User: The target is the ribonuclease P protein component from Clostridia.

Target sequence: MQRLKKSIDFKKVYNNKKSIANRHLVFYTLKTENESRIGFSISKKVGNAVIRNKIKRRLREISRLNAYQIKDGYDIICIVRVYAKDIDYNTLNNSFLHLVKKAGLFLGDDYKNGKDNDGNS

Starting minibinder: NRKEDIEYLRKAFNAKLPKKLADGDDEYVNKFSEAVDTLYDLLNEEDEKKFAKEFDELLDEFIKADKKRKKEIAKEMVKLAKKFLKKVE

Here is the predicted structure of the unmutated complex.
């Protein structure tokens, strides 16, 4: 999955005002006509910059490894909440996938419903 | 563009970083983090996996270390970043 990196692109996603959360993460999403991109935002309350960088690197890998089962055509901002600061890789991976599913971005949901026009589940 | 990113990275991975990272200087930690992200964007899949593994090991050690040892580990992190930058030059 490509990286969302330009601040103007972050602003466009935030201005869409479509978000969903779980305990560890928040997704802001914007439907686009391009390949899906993901960017990461981590509050200074989560930890120092080194700790925040480590969490970001893990999420970048998690998003890349799971990209095959995430819908295309979205810009996604993944915000890391303070409750994520001490969780391990597997818990972070499970939390990421849980939020993908909760946000309706999981390709398996469309597959289970059998059609590409079932955007709600 | 690739050429601009490589020139940026040459300047970003400089001799000031190890001390600034060990001091926990937020500006330098954030600049280093952005430079490492840019380096990741330039690496092929094989080199990205190798860099990520080696870098994460150093970062875990850095987090646990005292300040004196943090400076030595920061030197190793910058050295690792420069090594992989040469692979994309």
């Amino acid at each position: 999955m490509q990286r969302l990196k330009k601040s103007i692109d972050f602003k466009k996603v935030y201005n869409n005002k479509k978000s969903i959360a779980n305990r560890h993460l928040v997704f802001y999403t914007l439907k686009t006509e391009n390949e899906s991109r993901i960017g990461f935002s981590i509050s200074k309350k989560v930890g120092n910059a080194v700790i925040r960088n480590k969490i970001k690197r893990r999420l970048r890998e998690i998003s890349r490894l799971n990209a095959y089962q995430i819908k295309d055509g979205y810009d996604i901002i993944c915000i890391v909440r303070v409750y994520a600061k001490d969780i391990d890789y597997n818990t972070l991976n499970n939390s990421f996938l849980h939020l993908v599913k909760k946000a309706g971005l999981f390709l398996g949901d469309d597959y289970k419903n059998g059609k590409d026009n079932d955007g709600n589940s | 563009n690739r050429k601009e990113d490589i020139e940026y990275l040459r300047k970003a991975f400089n001799a000031k970083l190890p001390k600034k990272l060990a001091d926990g200087d937020d500006e330098y930690v954030n600049k280093f983090s952005e430079a490492v992200d840019t380096l990741y964007d330039l690496l092929n899949e094989e080199d990205e996996k190798k860099f990520a593994k080696e870098f994460d090991e150093l970062l875990d050690e850095f987090i646990k270390a005292d300040k004196k040892r943090k400076k030595e580990i920061a030197k190793e992190m910058v050295k690792l970043a420069k090594k992989f930058l040469k692979k994309v030059e």

Model: Every structure here is predicted, and every binding outcome is inferred from those models rather than measured.

User: What does mutating the binder's aspartate 56 to glutamate do? It sits in helix 4, near the like charge of target Glu61.

Model: Predicted binding is unchanged, so the starting design remains the reference. Binder Glu56 only grazes target Arg58. Elsewhere, binder Glu48 switches its salt bridge from target Arg64 to Arg60, and binder Glu34 loses its bridge to target Arg3. These shifts may roughly cancel.

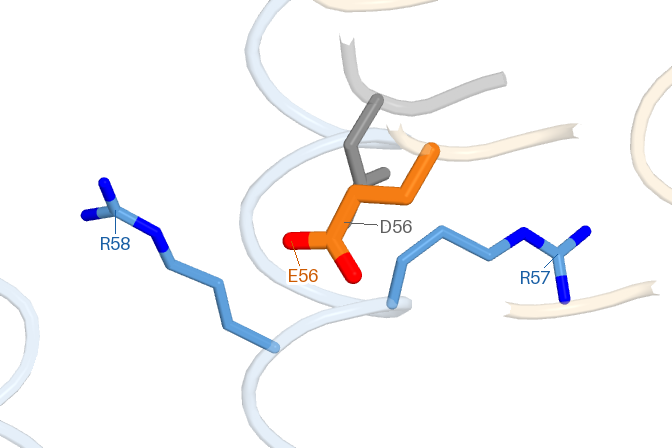
Aspartate 56 (gray) to glutamate (orange), with target Arg57 and Arg58 in blue. Each close-up shows one of several predicted models, with close polar atoms joined by dashes; some don't hold up in repeat predictions, and the text doesn't count them.

User: What about glutamate 34 to arginine? This helix 3 residue forms a salt bridge with target Arg3.

Model: The predicted loss is large, and the binder can no longer be placed reliably. Reversing a charge beside an arginine-rich surface probably causes repulsion, since the previous candidate loses the same bridge at no net cost.

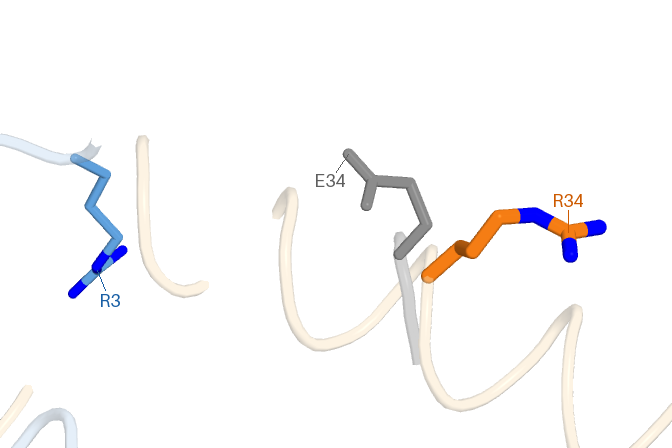
Glutamate 34 to arginine, shown with target Arg3.

User: Binder Tyr40, also in helix 3, rests against target Arg57. How does tyrosine 40 to lysine fare?

Model: It underperforms the reference in silico. The modelled complex is too uncertain to read contacts from, but the likely cost is trading an aromatic packing surface for a positive charge next to an arginine.

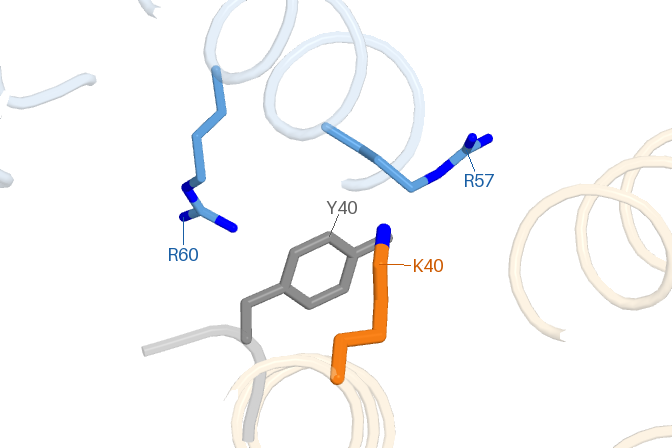
Tyrosine 40 to lysine, with target Arg57 and Arg60.

User: And aspartate 41 to tyrosine? This neighbor bridges to target Arg3, Lys5 and Arg60.

Model: Predicted binding is reduced, and no dependable binding arrangement emerges. A bulky neutral ring cannot form those salt bridges and may also crowd the site.

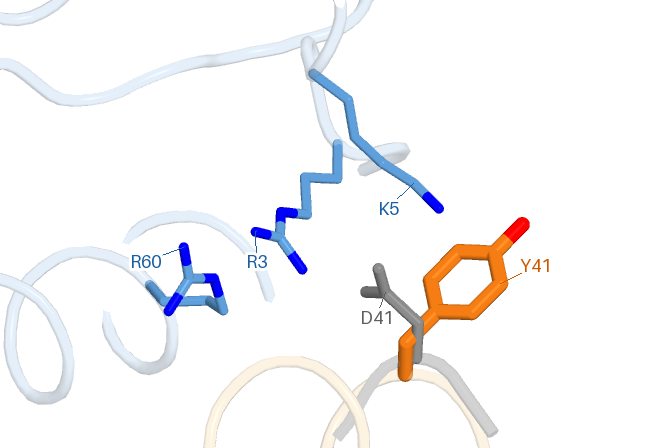
Aspartate 41 to tyrosine, with target Arg3, Lys5 and Arg60.

User: In helix 4, binder Ile63 lies against target Val50. What happens with isoleucine 63 to tyrosine?

Model: This mutation is expected to reduce affinity, leaving the starting design as the reference. The binder's placement becomes uncertain. The hydrophobic patch around target Val50 plausibly suits a compact aliphatic side chain better than a long ring with a polar tip.

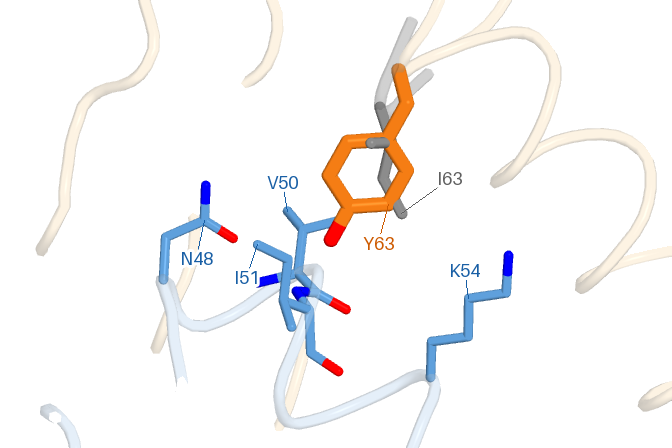
Isoleucine 63 to tyrosine, with target Asn48, Val50, Ile51 and Lys54.

User: Binder Ala52, in helix 4, has no consistent contact with the target. What about alanine 52 to phenylalanine?

Model: The predicted gain is large, and this candidate becomes the reference. The ring packs against target Arg57, Arg58, Glu61 and Tyr89, apparently filling space that alanine cannot reach. Long charged side chains have hydrocarbon stems that can cradle a ring. Binder Asp56 and Asp60 also gain salt bridges to target Arg58, although binder Glu34 loses its bridge to target Arg3 and binder Glu48 approaches the like charge of target Glu61.

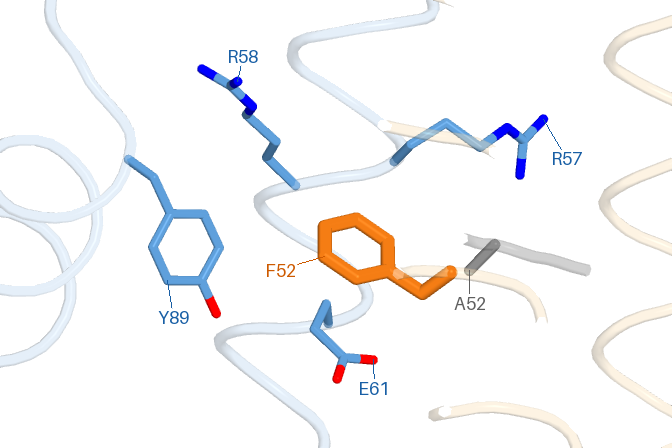
Alanine 52 to phenylalanine, with target Arg57, Arg58, Glu61 and Tyr89.

User: How about lysine 49 to threonine, a turn earlier in that helix? The lysine only brushes target Glu61 and Arg64.

Model: Predicted binding is improved, so Thr49 joins Phe52 in the reference. The threonine hydrogen bonds to target Arg64, while binder Asp37 stops packing against target Arg3. A short hydroxyl side chain is probably a better partner for arginine than another positive charge.

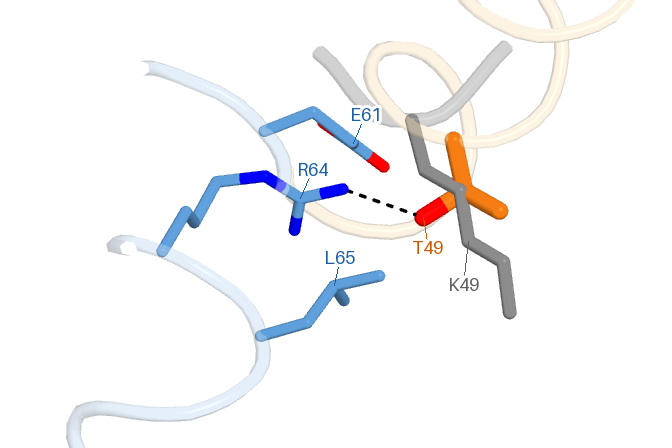
Lysine 49 to threonine, with target Glu61, Arg64 and Leu65.

User: Next door, binder Glu48 packs against target Arg64 and forms a salt bridge with it. What does glutamate 48 to aspartate do?

Model: It ties with the reference in silico and is not kept. The shorter acid hardly reaches target Arg64. Meanwhile, binder Tyr40 leaves target Arg57 and hydrogen bonds to target Glu61 and Arg64, which may compensate.

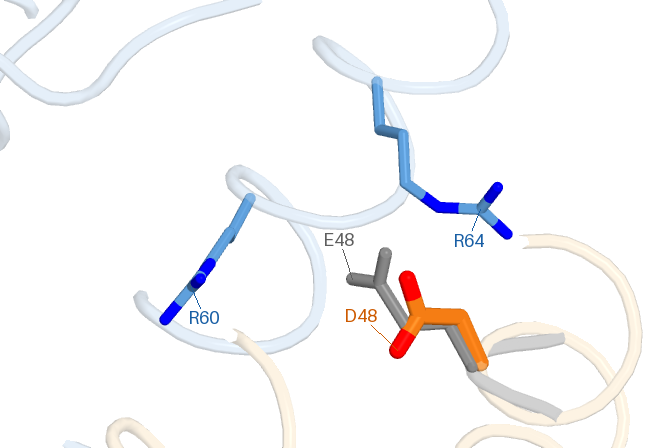
Glutamate 48 to aspartate, with target Arg60 and Arg64.

User: What about phenylalanine 52 to glycine? The ring sits among target Arg57, Arg58, Glu61 and Tyr89.

Model: Predicted binding is sharply reduced, so the reference keeps Phe52. Glycine makes only marginal contact with target Glu61, and binder Ser33 loses its hydrogen bond to target Arg57. This supports the idea that the ring anchors the interface, though glycine may also destabilize the helix.

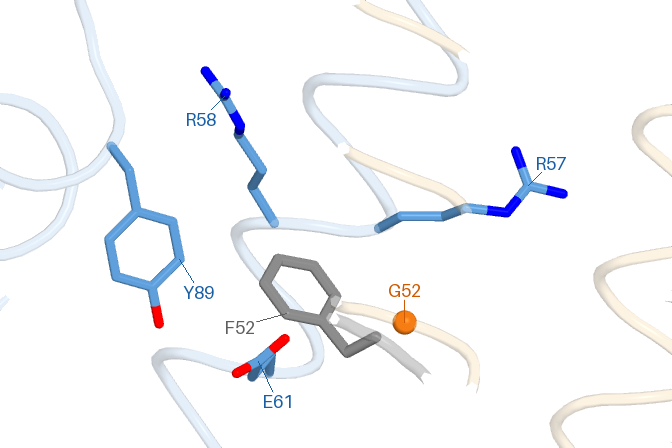
Phenylalanine 52 to glycine, with target Arg57, Arg58, Glu61 and Tyr89.

User: And alanine 65 to glycine? It lies in a binder loop, without lasting target contact.

Model: No change in affinity is expected, and the reference stands. Glycine makes no lasting contact either, and a loop off the interface can probably spare a methyl group.

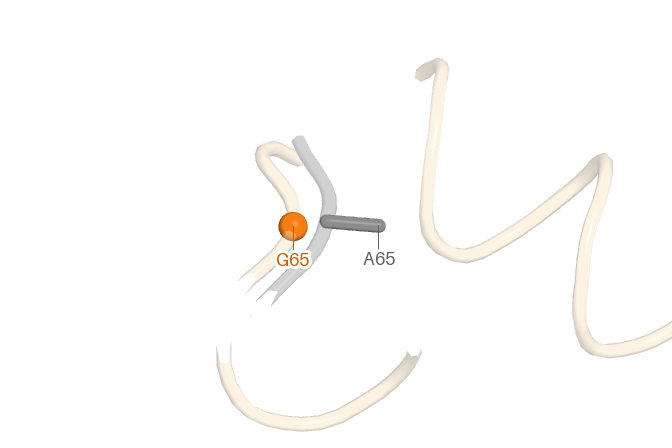
Alanine 65 to glycine, with no target residue near enough to draw.

User: How does glutamate 48 to lysine fare? The glutamate has both packing and a salt bridge with target Arg64.

Model: It outperforms the reference by a wide margin in silico, and Lys48 is carried forward. The lysine still packs against target Arg64, without the bridge. Binder Tyr40 trades its packing on target Arg57 for hydrogen bonds to target Glu61 and Arg64, and binder Asp41 loses its bridge to target Lys5.

Aspartate at position 48 produces the same tyrosine shift with no predicted gain, so those bonds alone do not explain the result. One possibility is that lysine suits the nearby negative charge of target Glu61 better than either acid does.

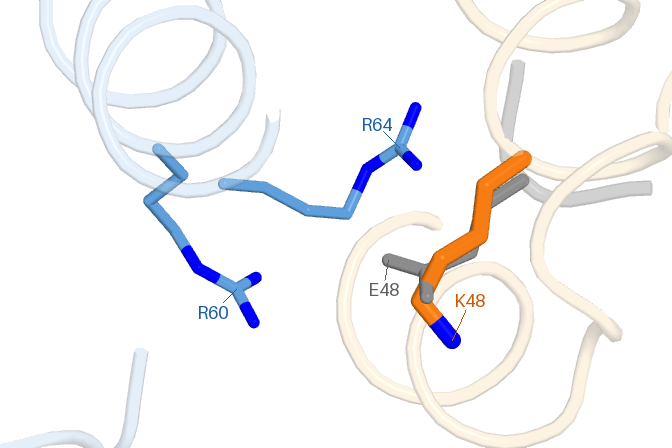
Glutamate 48 to lysine, with target Arg60 and Arg64.

User: Binder Asp41 now bridges to target Arg3 and Arg60. What happens with aspartate 41 to serine?

Model: Predicted binding holds level, and the reference keeps aspartate. Serine gives up both bridges and just skims target Arg60. The bridges therefore seem dispensable here, which suggests that tyrosine's problem at this position is bulk, although that comparison uses a different reference.

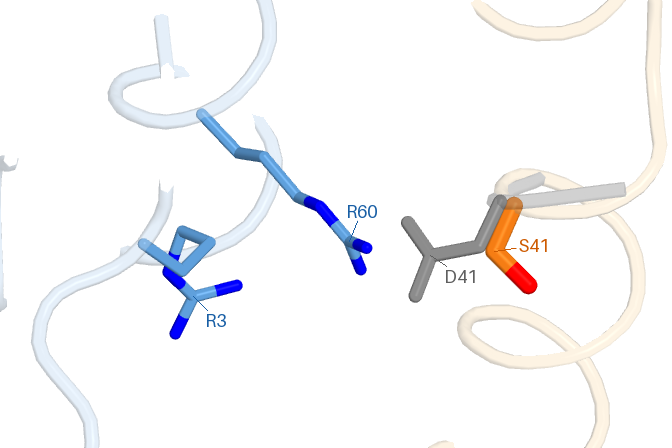
Aspartate 41 to serine, with target Arg3 and Arg60.

User: What about valine 29 to asparagine? This helix 3 residue leans on target Ala49 and Val50.

Model: There is neither a predicted gain nor a loss, so valine stays. Asparagine keeps the contact with target Val50 but not Ala49, suggesting that this end of the interface tolerates a small polar residue.

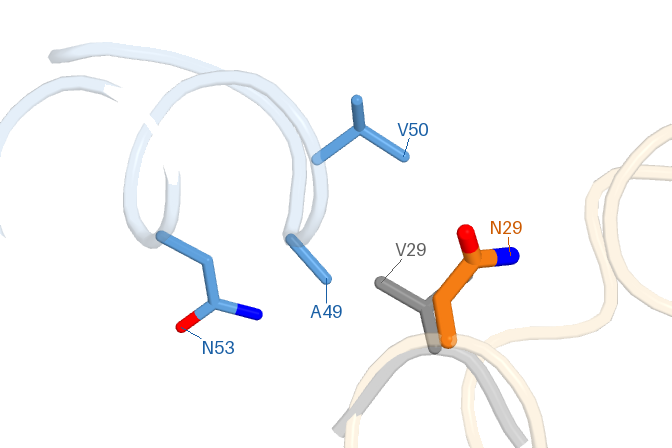
Valine 29 to asparagine, with target Ala49, Val50 and Asn53.

User: Binder Phe55, in helix 4, lies against target Arg57. What does phenylalanine 55 to isoleucine do?

Model: The candidate matches the reference in silico and is not adopted. Isoleucine scarcely meets target Arg57. The bridge from binder Asp37 to target Lys56 disappears, as does the packing of binder Tyr40 and Leu59 on target Arg60 and Lys54, respectively. The contacts do not explain why these losses are tolerated.

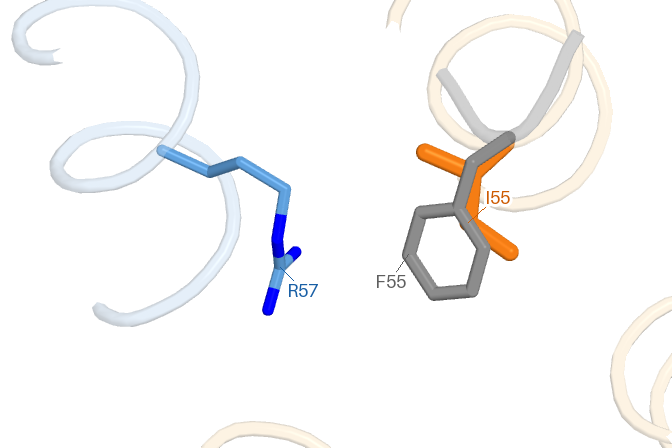
Phenylalanine 55 to isoleucine, with target Arg57.

User: And glutamate 45 to glutamine? Early in helix 4, it forms a salt bridge with target Arg64.

Model: Expected affinity is about the same, and the reference stays as it is. Glutamine hydrogen bonds to the same arginine, so a neutral polar partner appears sufficient.

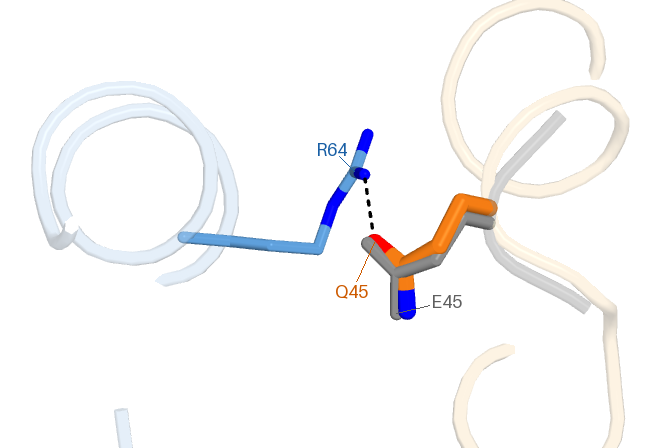
Glutamate 45 to glutamine, with target Arg64.

User: How about valine 29 to isoleucine, where the binder meets target Ala49 and Val50?

Model: Predicted binding is unchanged, and valine is retained. Isoleucine touches the same target residues, so its extra carbon probably finds little more to bury.

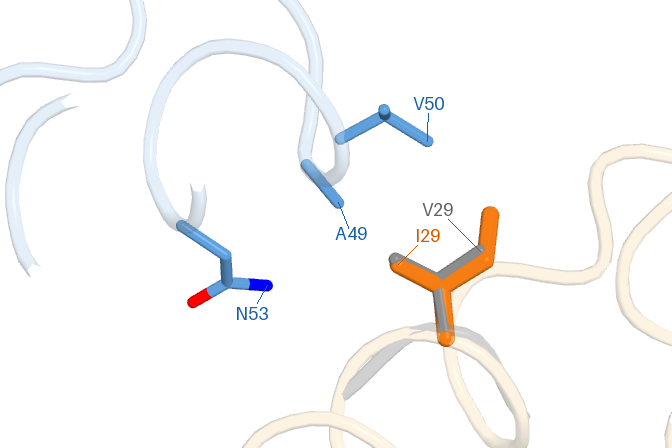
Valine 29 to isoleucine, with target Ala49, Val50 and Asn53.

User: Binder Ser33, in helix 3, packs against target Asn53 and hydrogen bonds to it and to target Arg57. What about serine 33 to asparagine?

Model: It performs on par with the reference in silico and is set aside. Asparagine preserves the packing and the bond to target Arg57, but both it and binder Asn30 lack the earlier hydrogen bonds to target Asn53. Those bonds may contribute little.

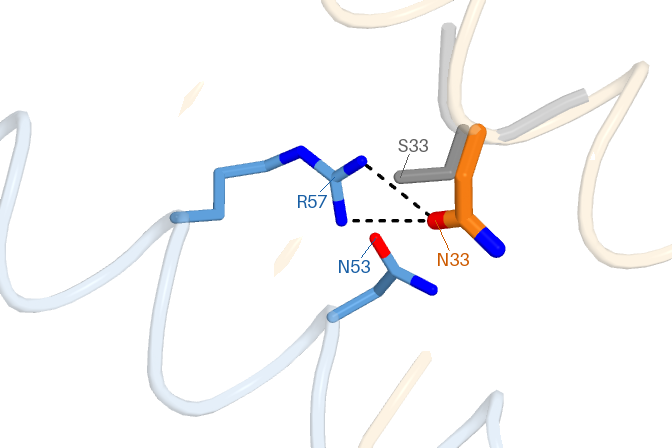
Serine 33 to asparagine, with target Asn53 and Arg57.

User: And serine 33 to aspartate, starting from those same contacts with target Asn53 and Arg57?

Model: Modelled affinity stays level, so serine remains. Aspartate still packs against target Asn53 and forms salt bridges with target Lys56 and Arg57, but binder Asp37 loses its own bridge to that arginine. The two acids may be competing for one partner.

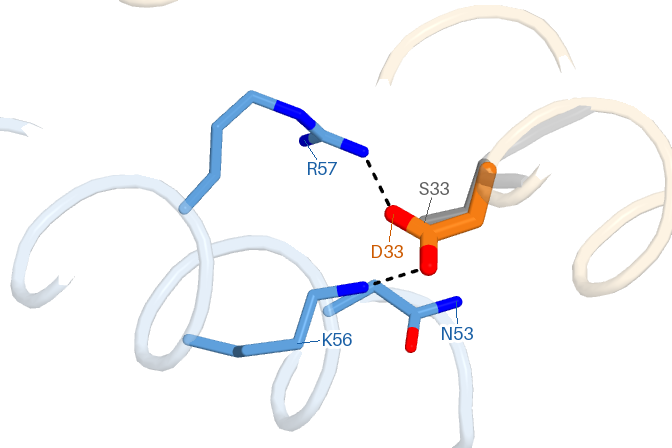
Serine 33 to aspartate, with target Asn53, Lys56 and Arg57.

User: Which candidate is best overall?

Model: It is the one combining alanine 52 to phenylalanine, lysine 49 to threonine and glutamate 48 to lysine, all in helix 4. Its predicted binding is greatly improved over the start, and its interface is modelled with confidence.

Final sequence: NRKEDIEYLRKAFNAKLPKKLADGDDEYVNKFSEAVDTLYDLLNEEDKTKFFKEFDELLDEFIKADKKRKKEIAKEMVKLAKKFLKKVE

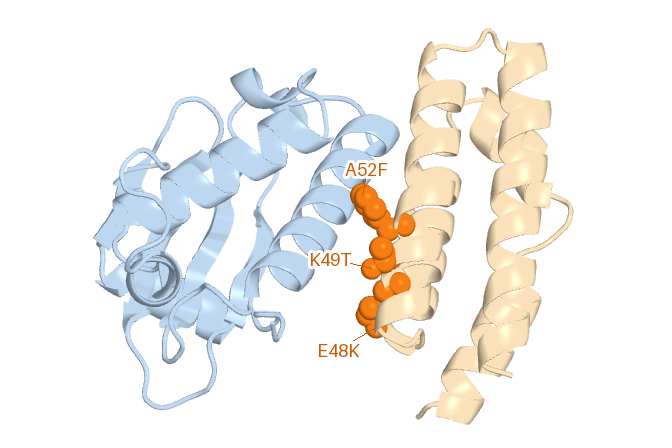
The whole final complex, with the target pale blue, the binder pale orange and the side chains that differ from the start as orange spheres.

User: What does this target want from a binder?

Model: The predictions favor two helices laid against its largely basic surface, with an aromatic anchor at binder position 52 reaching target Arg57, Arg58, Glu61 and Tyr89. Near target Glu61 and Arg64, they prefer lysine over an acid at binder position 48 and a small hydrogen-bonding threonine over lysine at 49, so charge is best judged site by site.

Around that anchor, the favored design uses binder Asp37, Asp56 and Asp60 to pair with the target's lysines and arginines, and binder Tyr40 for both packing and hydrogen bonds. Binder Val29, Phe62 and Ile63 cover target Val50. Binder positions 29, 33, 45 and 55 accept the substitutions tried without predicted benefit, as does 41 with serine.

The predictions argue against stripping the ring from binder position 52, placing a positive charge at 34 or 40 near the target's arginines, and introducing a bulky tyrosine at 41 or 63.